Engineer: How does the starting design, a 63-residue minibinder, sit on its target, a bacterial SCP2 domain-containing protein?

Target: MKFTFLLFILYLKLKKASKKNPEFQEYIKKEKTKVLIKTADGKRGRMFIFDNGKFSSVPGGDQKEFDVALVWKDADTAFKVMASEDLNESMEASYDGRVVFEGDTLQALWFTGATTFITGKK

Starting binder: QYNRLAAVLVVDEIKLIFLLDILKDEEEFEKLFKKFEEVGEEEVEEYVEEVEEEYEERRRRRR

This is the structural model for those sequences.
Amino acid sequence: MKFTFLLFILYLKLKKASKKNPEFQEYIKKEKTKVLIKTADGKRGRMFIFDNGKFSSVPGGDQKEFDVALVWKDADTAFKVMASEDLNESMEASYDGRVVFEGDTLQALWFTGATTFITGKK
Amino acid sequence: QYNRLAAVLVVDEIKLIFLLDILKDEEEFEKLFKKFEEVGEEEVEEYVEEVEEEYEERRRRRR
């Protein structure tokens, strides 16, 4: 299942940053946020946990204690959109309901900032 | 409307991460995926850490 593999890759990259990148360590130092990425049926997913400078992750889509959830219609849709070269596909997926955001918008935006340390945007 | 925009922003950042890896070396991505299916997360994680340590060591020695 490539969707589950992509979430594992994201975990590895965030874990590496939490151990090796001092700027990332400072960015997450005072944050307490749980981000869940899952399929709507809950069969696939992963939670990314930031707890006052500590990063951890728990596989599984059937988790209830999150601050932010990114919910995909299904795993094949999630992989197609996330691995697509089409820059407009995320917008289309959001507008037609293939991906839905639940939870705190400010914490979601905070999380996008965390991921920029992986892409080098900072 | 804001919920949709937040979803787009999160997805787009995640896409950039994966596209950089996939576009850089699709064959290596597929090999790692097959290993992930065969042996599980902990063993793949150890493998990736070993490869990255070797790469970092070689980069330091080039200079």

Analyst: Binder helix 1 lies along a largely hydrophobic surface including target Met82, Met91, Phe101 and Phe111. Helices 2 and 3 cover target Phe5, Phe8 and Leu12, with glutamates meeting nearby lysines. All structures and binding effects here are computed, not measured.

Engineer: The opening round is Arg4→Pro + Val8→Ala + Phe18→Leu + Ile22→Val. In order, the old residues touch target Ser94 and Tyr95; Met91; Leu6, Ile9, Leu10 and Met82; and, faintly, Ala83. Tell me plainly: help or harm?

Analyst: Neither, really, in the prediction, so the start remains the incumbent. Pro4 keeps the backbone hydrogen bond to target Ser94, and Ala8 still reaches Met91. Leu18 loses target Leu10 and Met82 while Val22 gains Ile9, so effects may cancel.

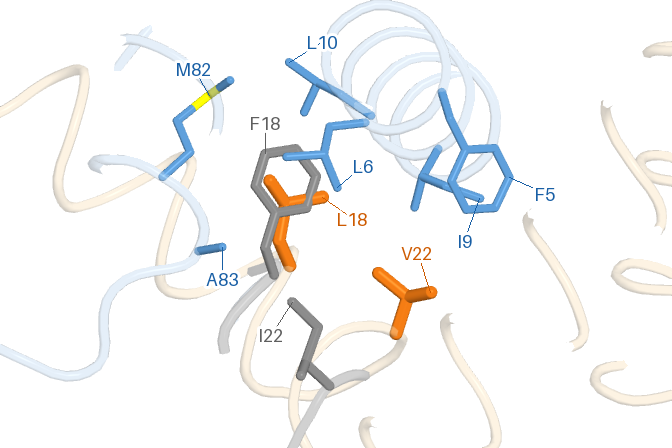
Phe18→Leu and Ile22→Val near target Leu6, Ile9 and Met82, with old side chains gray, new ones orange and target residues blue. Here and below, any dashes link polar atoms that lie close in one sampled model; some don't hold up in repeat predictions, and the text doesn't count them.

Engineer: Binder Glu13 touches target Thr116 and forms a salt bridge with Lys121. How does Glu13→Asn change affinity?

Analyst: It probably leaves it unchanged, and the incumbent stays. Asn13 hydrogen-bonds to target Thr115, Thr116 and the Thr112 backbone, perhaps just repaying the lost bridge.

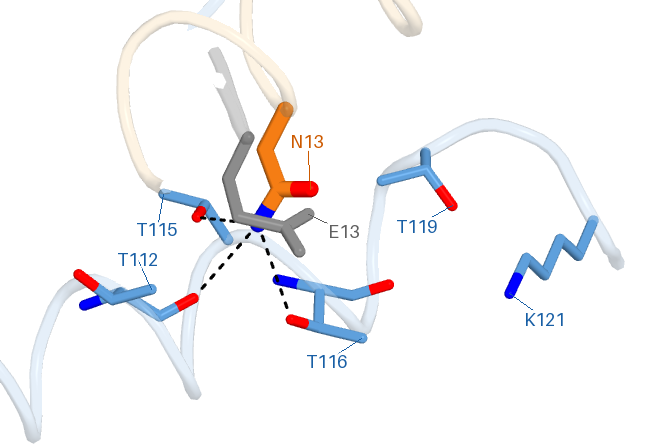
Glu13→Asn among target Thr112, Thr115, Thr116 and Lys121.

Engineer: Can Val8→Ala + Val10→Leu + Asp12→Asn + Asp21→Ser be regarded as beneficial? The valines meet target Met91, Phe111 and Thr112; Asp12 hydrogen-bonds to Ser90, and Asp21 pairs with Lys13.

Analyst: Yes, it is predicted to be, and this becomes the incumbent. Binder Leu10 additionally reaches target Phe101, and Asn12 adds a hydrogen bond to the Leu87 backbone, which aspartate cannot donate. Ala8 keeps target Met91, while Ser21 only grazes Lys13. Fuller packing and the new bond may contribute, but no substitution is isolated.

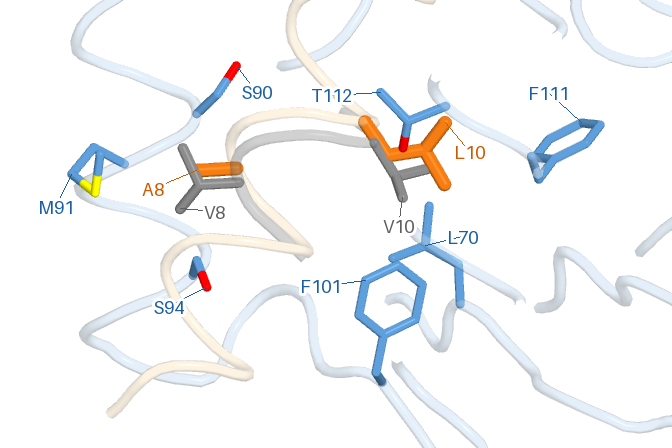
Val10→Leu and Val8→Ala beside target Met91, Phe101, Phe111 and Thr112.

Engineer: Binder Leu19 rests on target Glu85, while Glu41 touches Phe8 and pairs with Arg46. Does Leu19→Tyr + Glu41→Ile help or harm?

Analyst: It harms predicted binding and is dropped. Tyr19 finds no new partner, and Ile41 keeps target Phe8 but cannot pair with Arg46. That lost charge pair is a plausible cause.

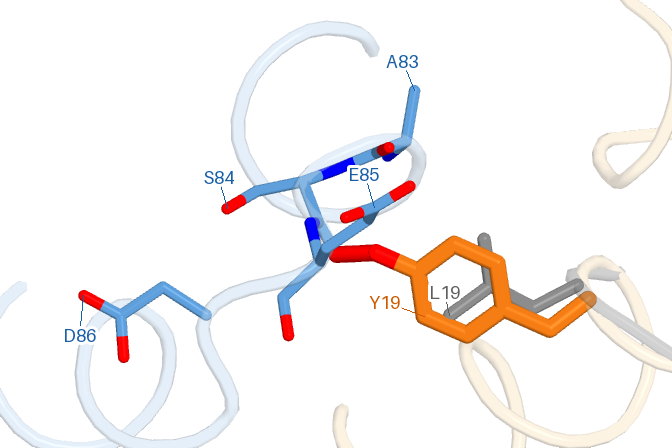
Leu19→Tyr beside target Ser84, Glu85 and Asp86.

Engineer: What does Ala6→Leu + Ile17→Tyr do to affinity? Ala6 touches target Phe101 and Leu109; Ile17 touches Thr115, Ile118 and Thr119.

Analyst: It probably lowers it, so the incumbent stands. Binder Leu6 adds target Thr105, but Tyr17 leaves isoleucine's partners for Ile9 and Lys13. The ring may fit poorly where the compact, branched side chain sat.

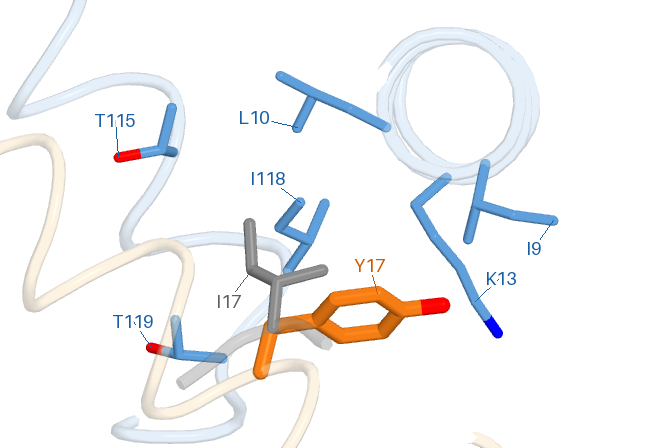
Ile17→Tyr among target Ile9, Lys13, Thr115, Ile118 and Thr119.

Engineer: Is Ala6→Thr + Glu13→Ala + Phe36→Val + Glu37→Leu beneficial? Ala6 sits as before, Glu13 touches target Thr116, Phe36 covers Thr4, Phe5 and Phe8, and Glu37 brushes Met1.

Analyst: No, it is predicted to be severely detrimental and is discarded. No reliable binding arrangement emerges, leaving no contacts to read. Shrinking Phe36 could strip away aromatic packing, but any of these substitutions might be responsible.

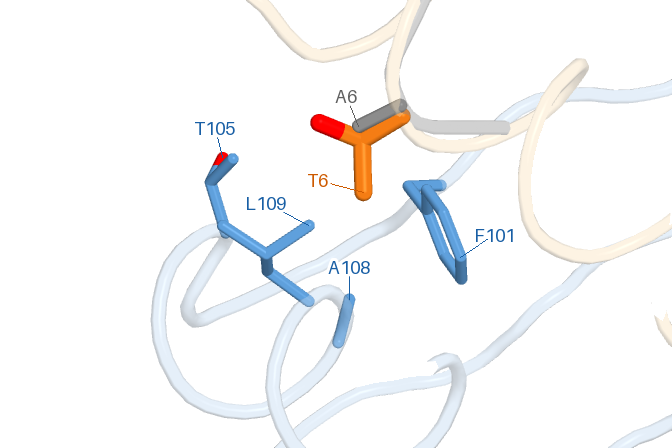
Ala6→Thr near target Phe101, Thr105 and Leu109.

Engineer: Glu13→Asn comes up again, on the present incumbent, where Glu13 touches only target Thr116. Help or harm?

Analyst: It helps, by prediction, and is carried forward. Asn13 again hydrogen-bonds to target Thr115, Thr116 and the Thr112 backbone, its short amide suiting this hydroxyl-rich patch. This time there is no Lys121 bridge to surrender, which may explain the difference.

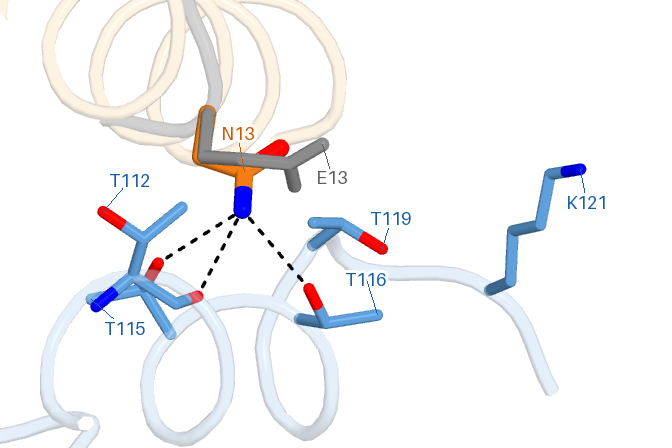
Glu13→Asn beside target Thr112, Thr115, Thr116 and Thr119.

Engineer: Binder Ser21, in a loop, grazes target Lys13. How does Ser21→Glu affect affinity?

Analyst: It probably lowers it, and serine stays. Glu21 does form a salt bridge with target Lys13, but binder Glu52 loses its own, and binder Phe29 loses target Lys2 and Phe79. The new charge may simply compete for an already paired lysine.

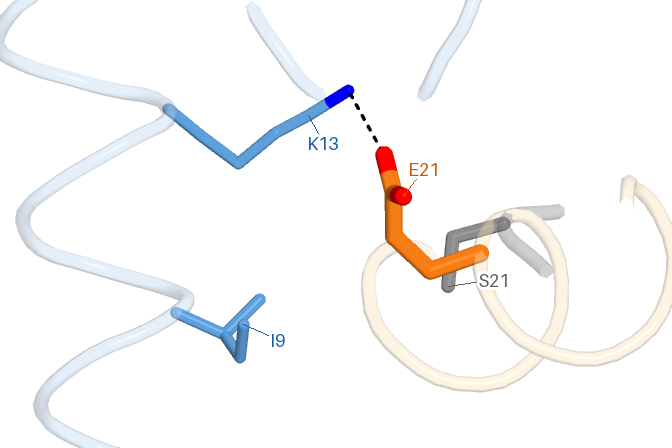
Ser21→Glu near target Ile9 and Lys13.

Engineer: Can Ala6→Gln + Lys15→Ser + Ile17→Tyr + Phe18→Met count as beneficial? Ala6 meets target Phe101 and Leu109, and binder Lys15 hydrogen-bonds to Ser90 and the Asp86 backbone. Ile17 meets target Lys13, Ile118 and Thr119, and Phe18 meets Leu6 and Ile9.

Analyst: No, modelled binding is far worse, and the incumbent holds. Gln6 bonds to the target Thr105 backbone, but Ser15 loses lysine's hydrogen bonds. Tyr17 now faces target Ala83 through Glu85, and Met18 faces Thr119 and Lys121. Helix 1 appears to have reseated, perhaps because several anchors changed together.

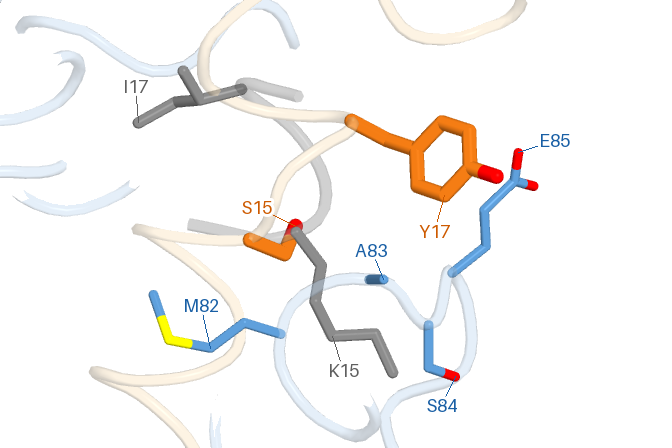
Ile17→Tyr and Lys15→Ser near target Met82, Ala83, Ser84 and Glu85, with the old binder laid onto the new pose.

Engineer: Phe18 lies against target Leu6 and Ile9, while Leu20 skims Thr119 through Lys121. Does Phe18→Leu + Leu20→Gln help or harm?

Analyst: It helps predicted binding, giving a new incumbent. Leu18 keeps both partners and adds target Met82. Gln20 hydrogen-bonds to the backbone of target Ile118 and Thr119, so an amide seems to suit this edge. Leu18 also appeared in the neutral opening round, but neither substitution is tested alone.

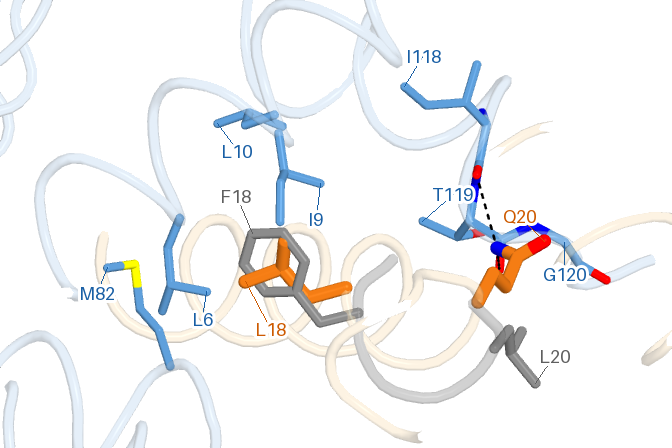
Phe18→Leu and Leu20→Gln with target Leu6, Ile9, Met82, Ile118 and Thr119.

Engineer: How does Tyr2→Leu + Arg4→Pro change affinity? Tyr2 has no lasting partner; Arg4 hydrogen-bonds to target Ser94 and Tyr95.

Analyst: Probably not appreciably, so nothing is adopted. Leu2 is also unengaged. Pro4 loses the bond to target Tyr95 but nestles against it and keeps the backbone bond to Ser94. Proline is often tolerated in a helix's first turn.

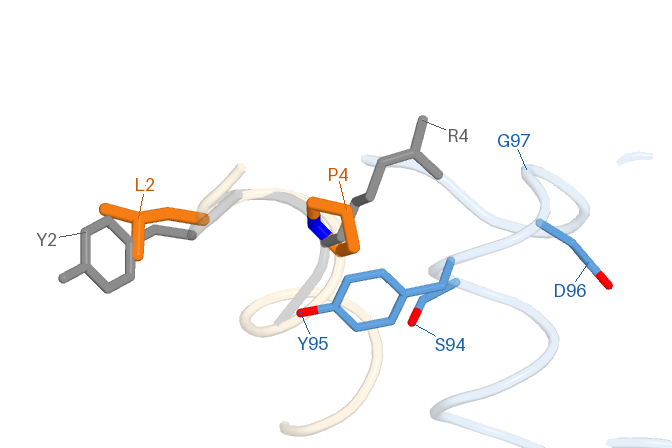
Arg4→Pro and Tyr2→Leu near target Ser94 and Tyr95.

Engineer: Binder Leu23, in the loop, tucks against target Leu6 and Ala83. Is Leu23→Tyr beneficial?

Analyst: No, the predicted loss is large, and leucine stays. Tyr23 holds no consistent target contact, and binder Phe29 loses target Ile9. This hydrophobic niche probably cannot accommodate the larger ring and its hydroxyl.

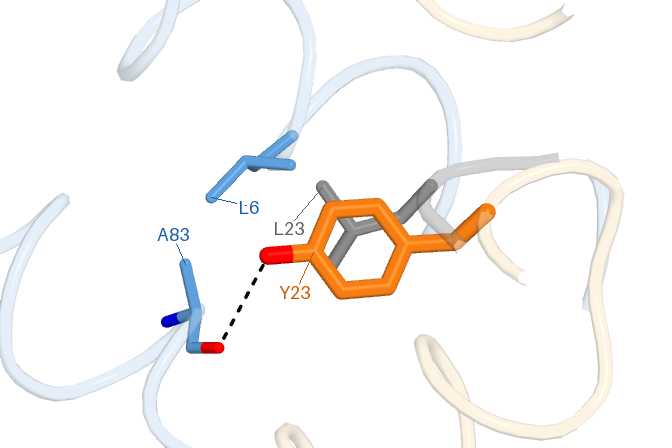
Leu23→Tyr beside target Leu6 and Ala83.

Engineer: Does Gln1→Arg + Leu10→Arg + Leu32→Arg + Glu56→Arg help or harm? Gln1 brushes target Tyr95, and binder Leu10 meets Phe101, Phe111 and Thr112. Leu32 touches target Phe5, and Glu56 pairs with Lys13 and Lys16.

Analyst: It harms predicted binding badly and is dropped. The complex has no dependable placement. Arginines at hydrophobic contacts and opposite lysines are likely liabilities, though their shares cannot be separated.

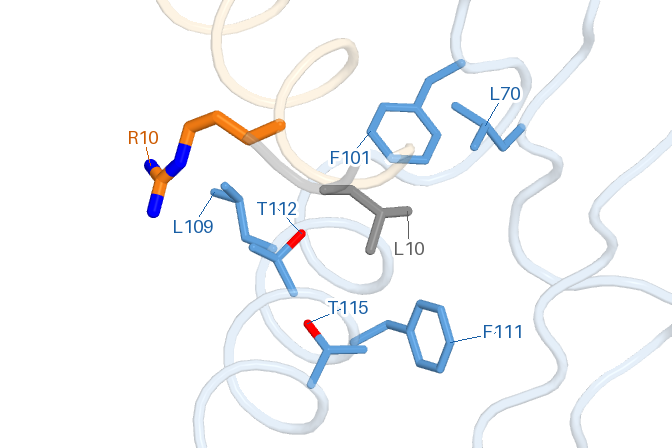
Leu10→Arg near target Phe101, Phe111 and Thr112, with the variant laid onto the earlier design's pose.

Engineer: Ala8→Val + Leu10→Val + Leu18→Phe + Gln20→Leu restores starting residues. Ala8 touches target Met91, binder Leu10 sits as before, Leu18 meets target Leu6, Ile9 and Met82, and Gln20 bonds to the target backbone. What happens to affinity?

Analyst: It probably falls sharply, so the incumbent remains. Leu20 cannot make glutamine's hydrogen bonds, Phe18 loses target Met82, and binder Asn12 loses its bond to target Leu87. Those losses may matter most, since Val8 keeps its partner and Val10 even adds target Leu70 and Thr115.

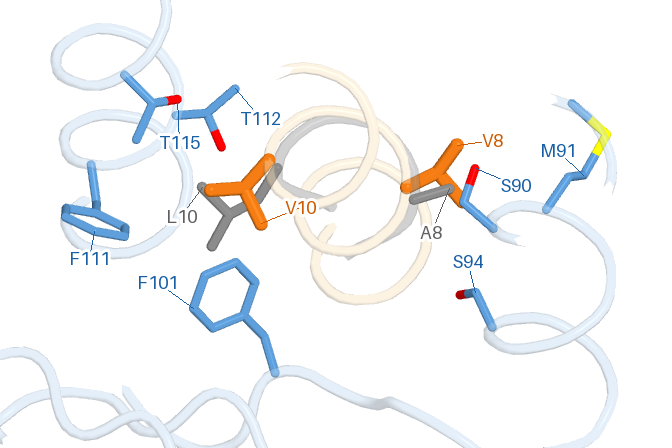
Leu10→Val and Ala8→Val beside target Met91, Phe101, Phe111 and Thr112.

Engineer: Gln1 only brushes target Tyr95. Can Gln1→Asn be called beneficial?

Analyst: No, it is predicted to be inconsequential and is not kept. Asn1 has no regular partner, suggesting this terminus contributes little.

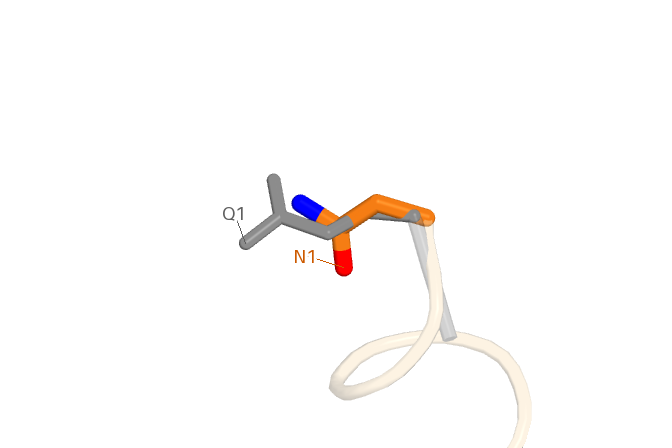
Gln1→Asn, with no target residue close enough to be drawn.

Engineer: Binder Glu56 forms salt bridges with target Lys13 and Lys16. Does Glu56→Asp help or harm?

Analyst: It harms modelled binding, so glutamate stays. Asp56 sustains neither bridge. It has the same charge but is one methylene shorter, probably too short to reach.

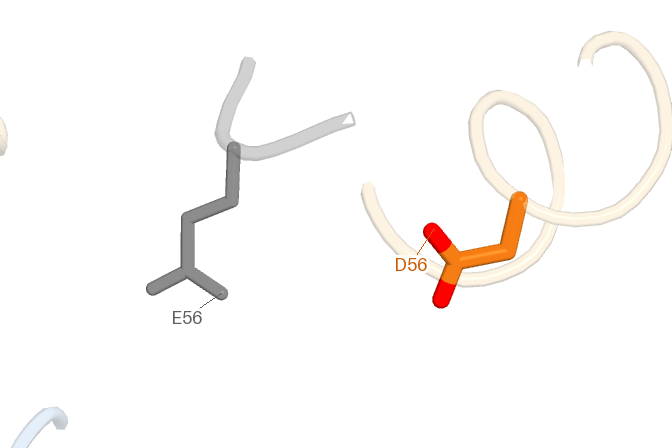
Glu56→Asp, with the old binder laid onto the new pose and no target residue close enough to be drawn.

Engineer: Which design is best overall?

Analyst: The incumbent, carrying Val8→Ala + Val10→Leu + Asp12→Asn + Glu13→Asn + Phe18→Leu + Leu20→Gln + Asp21→Ser. It is predicted to bind far better than the start, with a confidently modelled interface.

Final binder: QYNRLAAALLVNNIKLILLQSILKDEEEFEKLFKKFEEVGEEEVEEYVEEVEEEYEERRRRRR

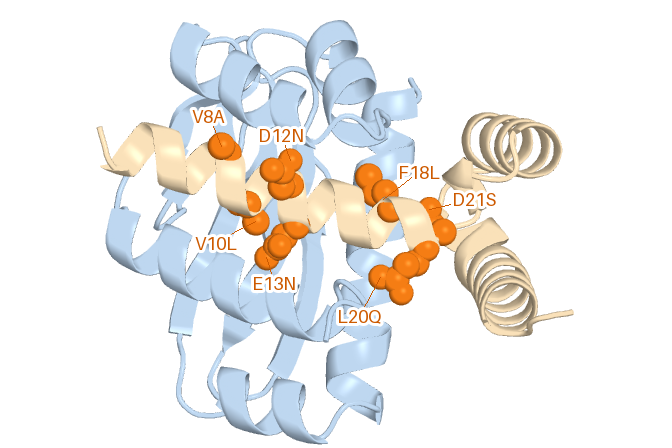
The final complex, with the target pale blue, the binder pale orange and side chains that differ from the start as orange spheres.

Engineer: What does this target want from a binder?

Analyst: The predictions favor aliphatic side chains at binder positions 10, 17, 18 and 23: leucine against target Phe101 and Phe111, isoleucine against Ile118, and leucines around Leu6. Binder Phe29, Phe33 and Phe36 cover the target's first helix around Phe5.

They favor amides at binder positions 12, 13 and 20, bonding to target backbone and hydroxyl groups, with binder Lys15 bonding to the backbone around target Ser84. On helix 3, glutamates face target Arg46 and the lysines. The case for Asn13, Leu23 and Glu56 rests on single substitutions; the other preferences are inferred from combinations or contacts. Binder positions 1, 2 and 4 appear tolerant.

The predictions argue against tyrosine at binder position 23 and probably 17, glutamate at 21, a shorter acid at 56, and arginines at hydrophobic contacts or facing the target's lysines.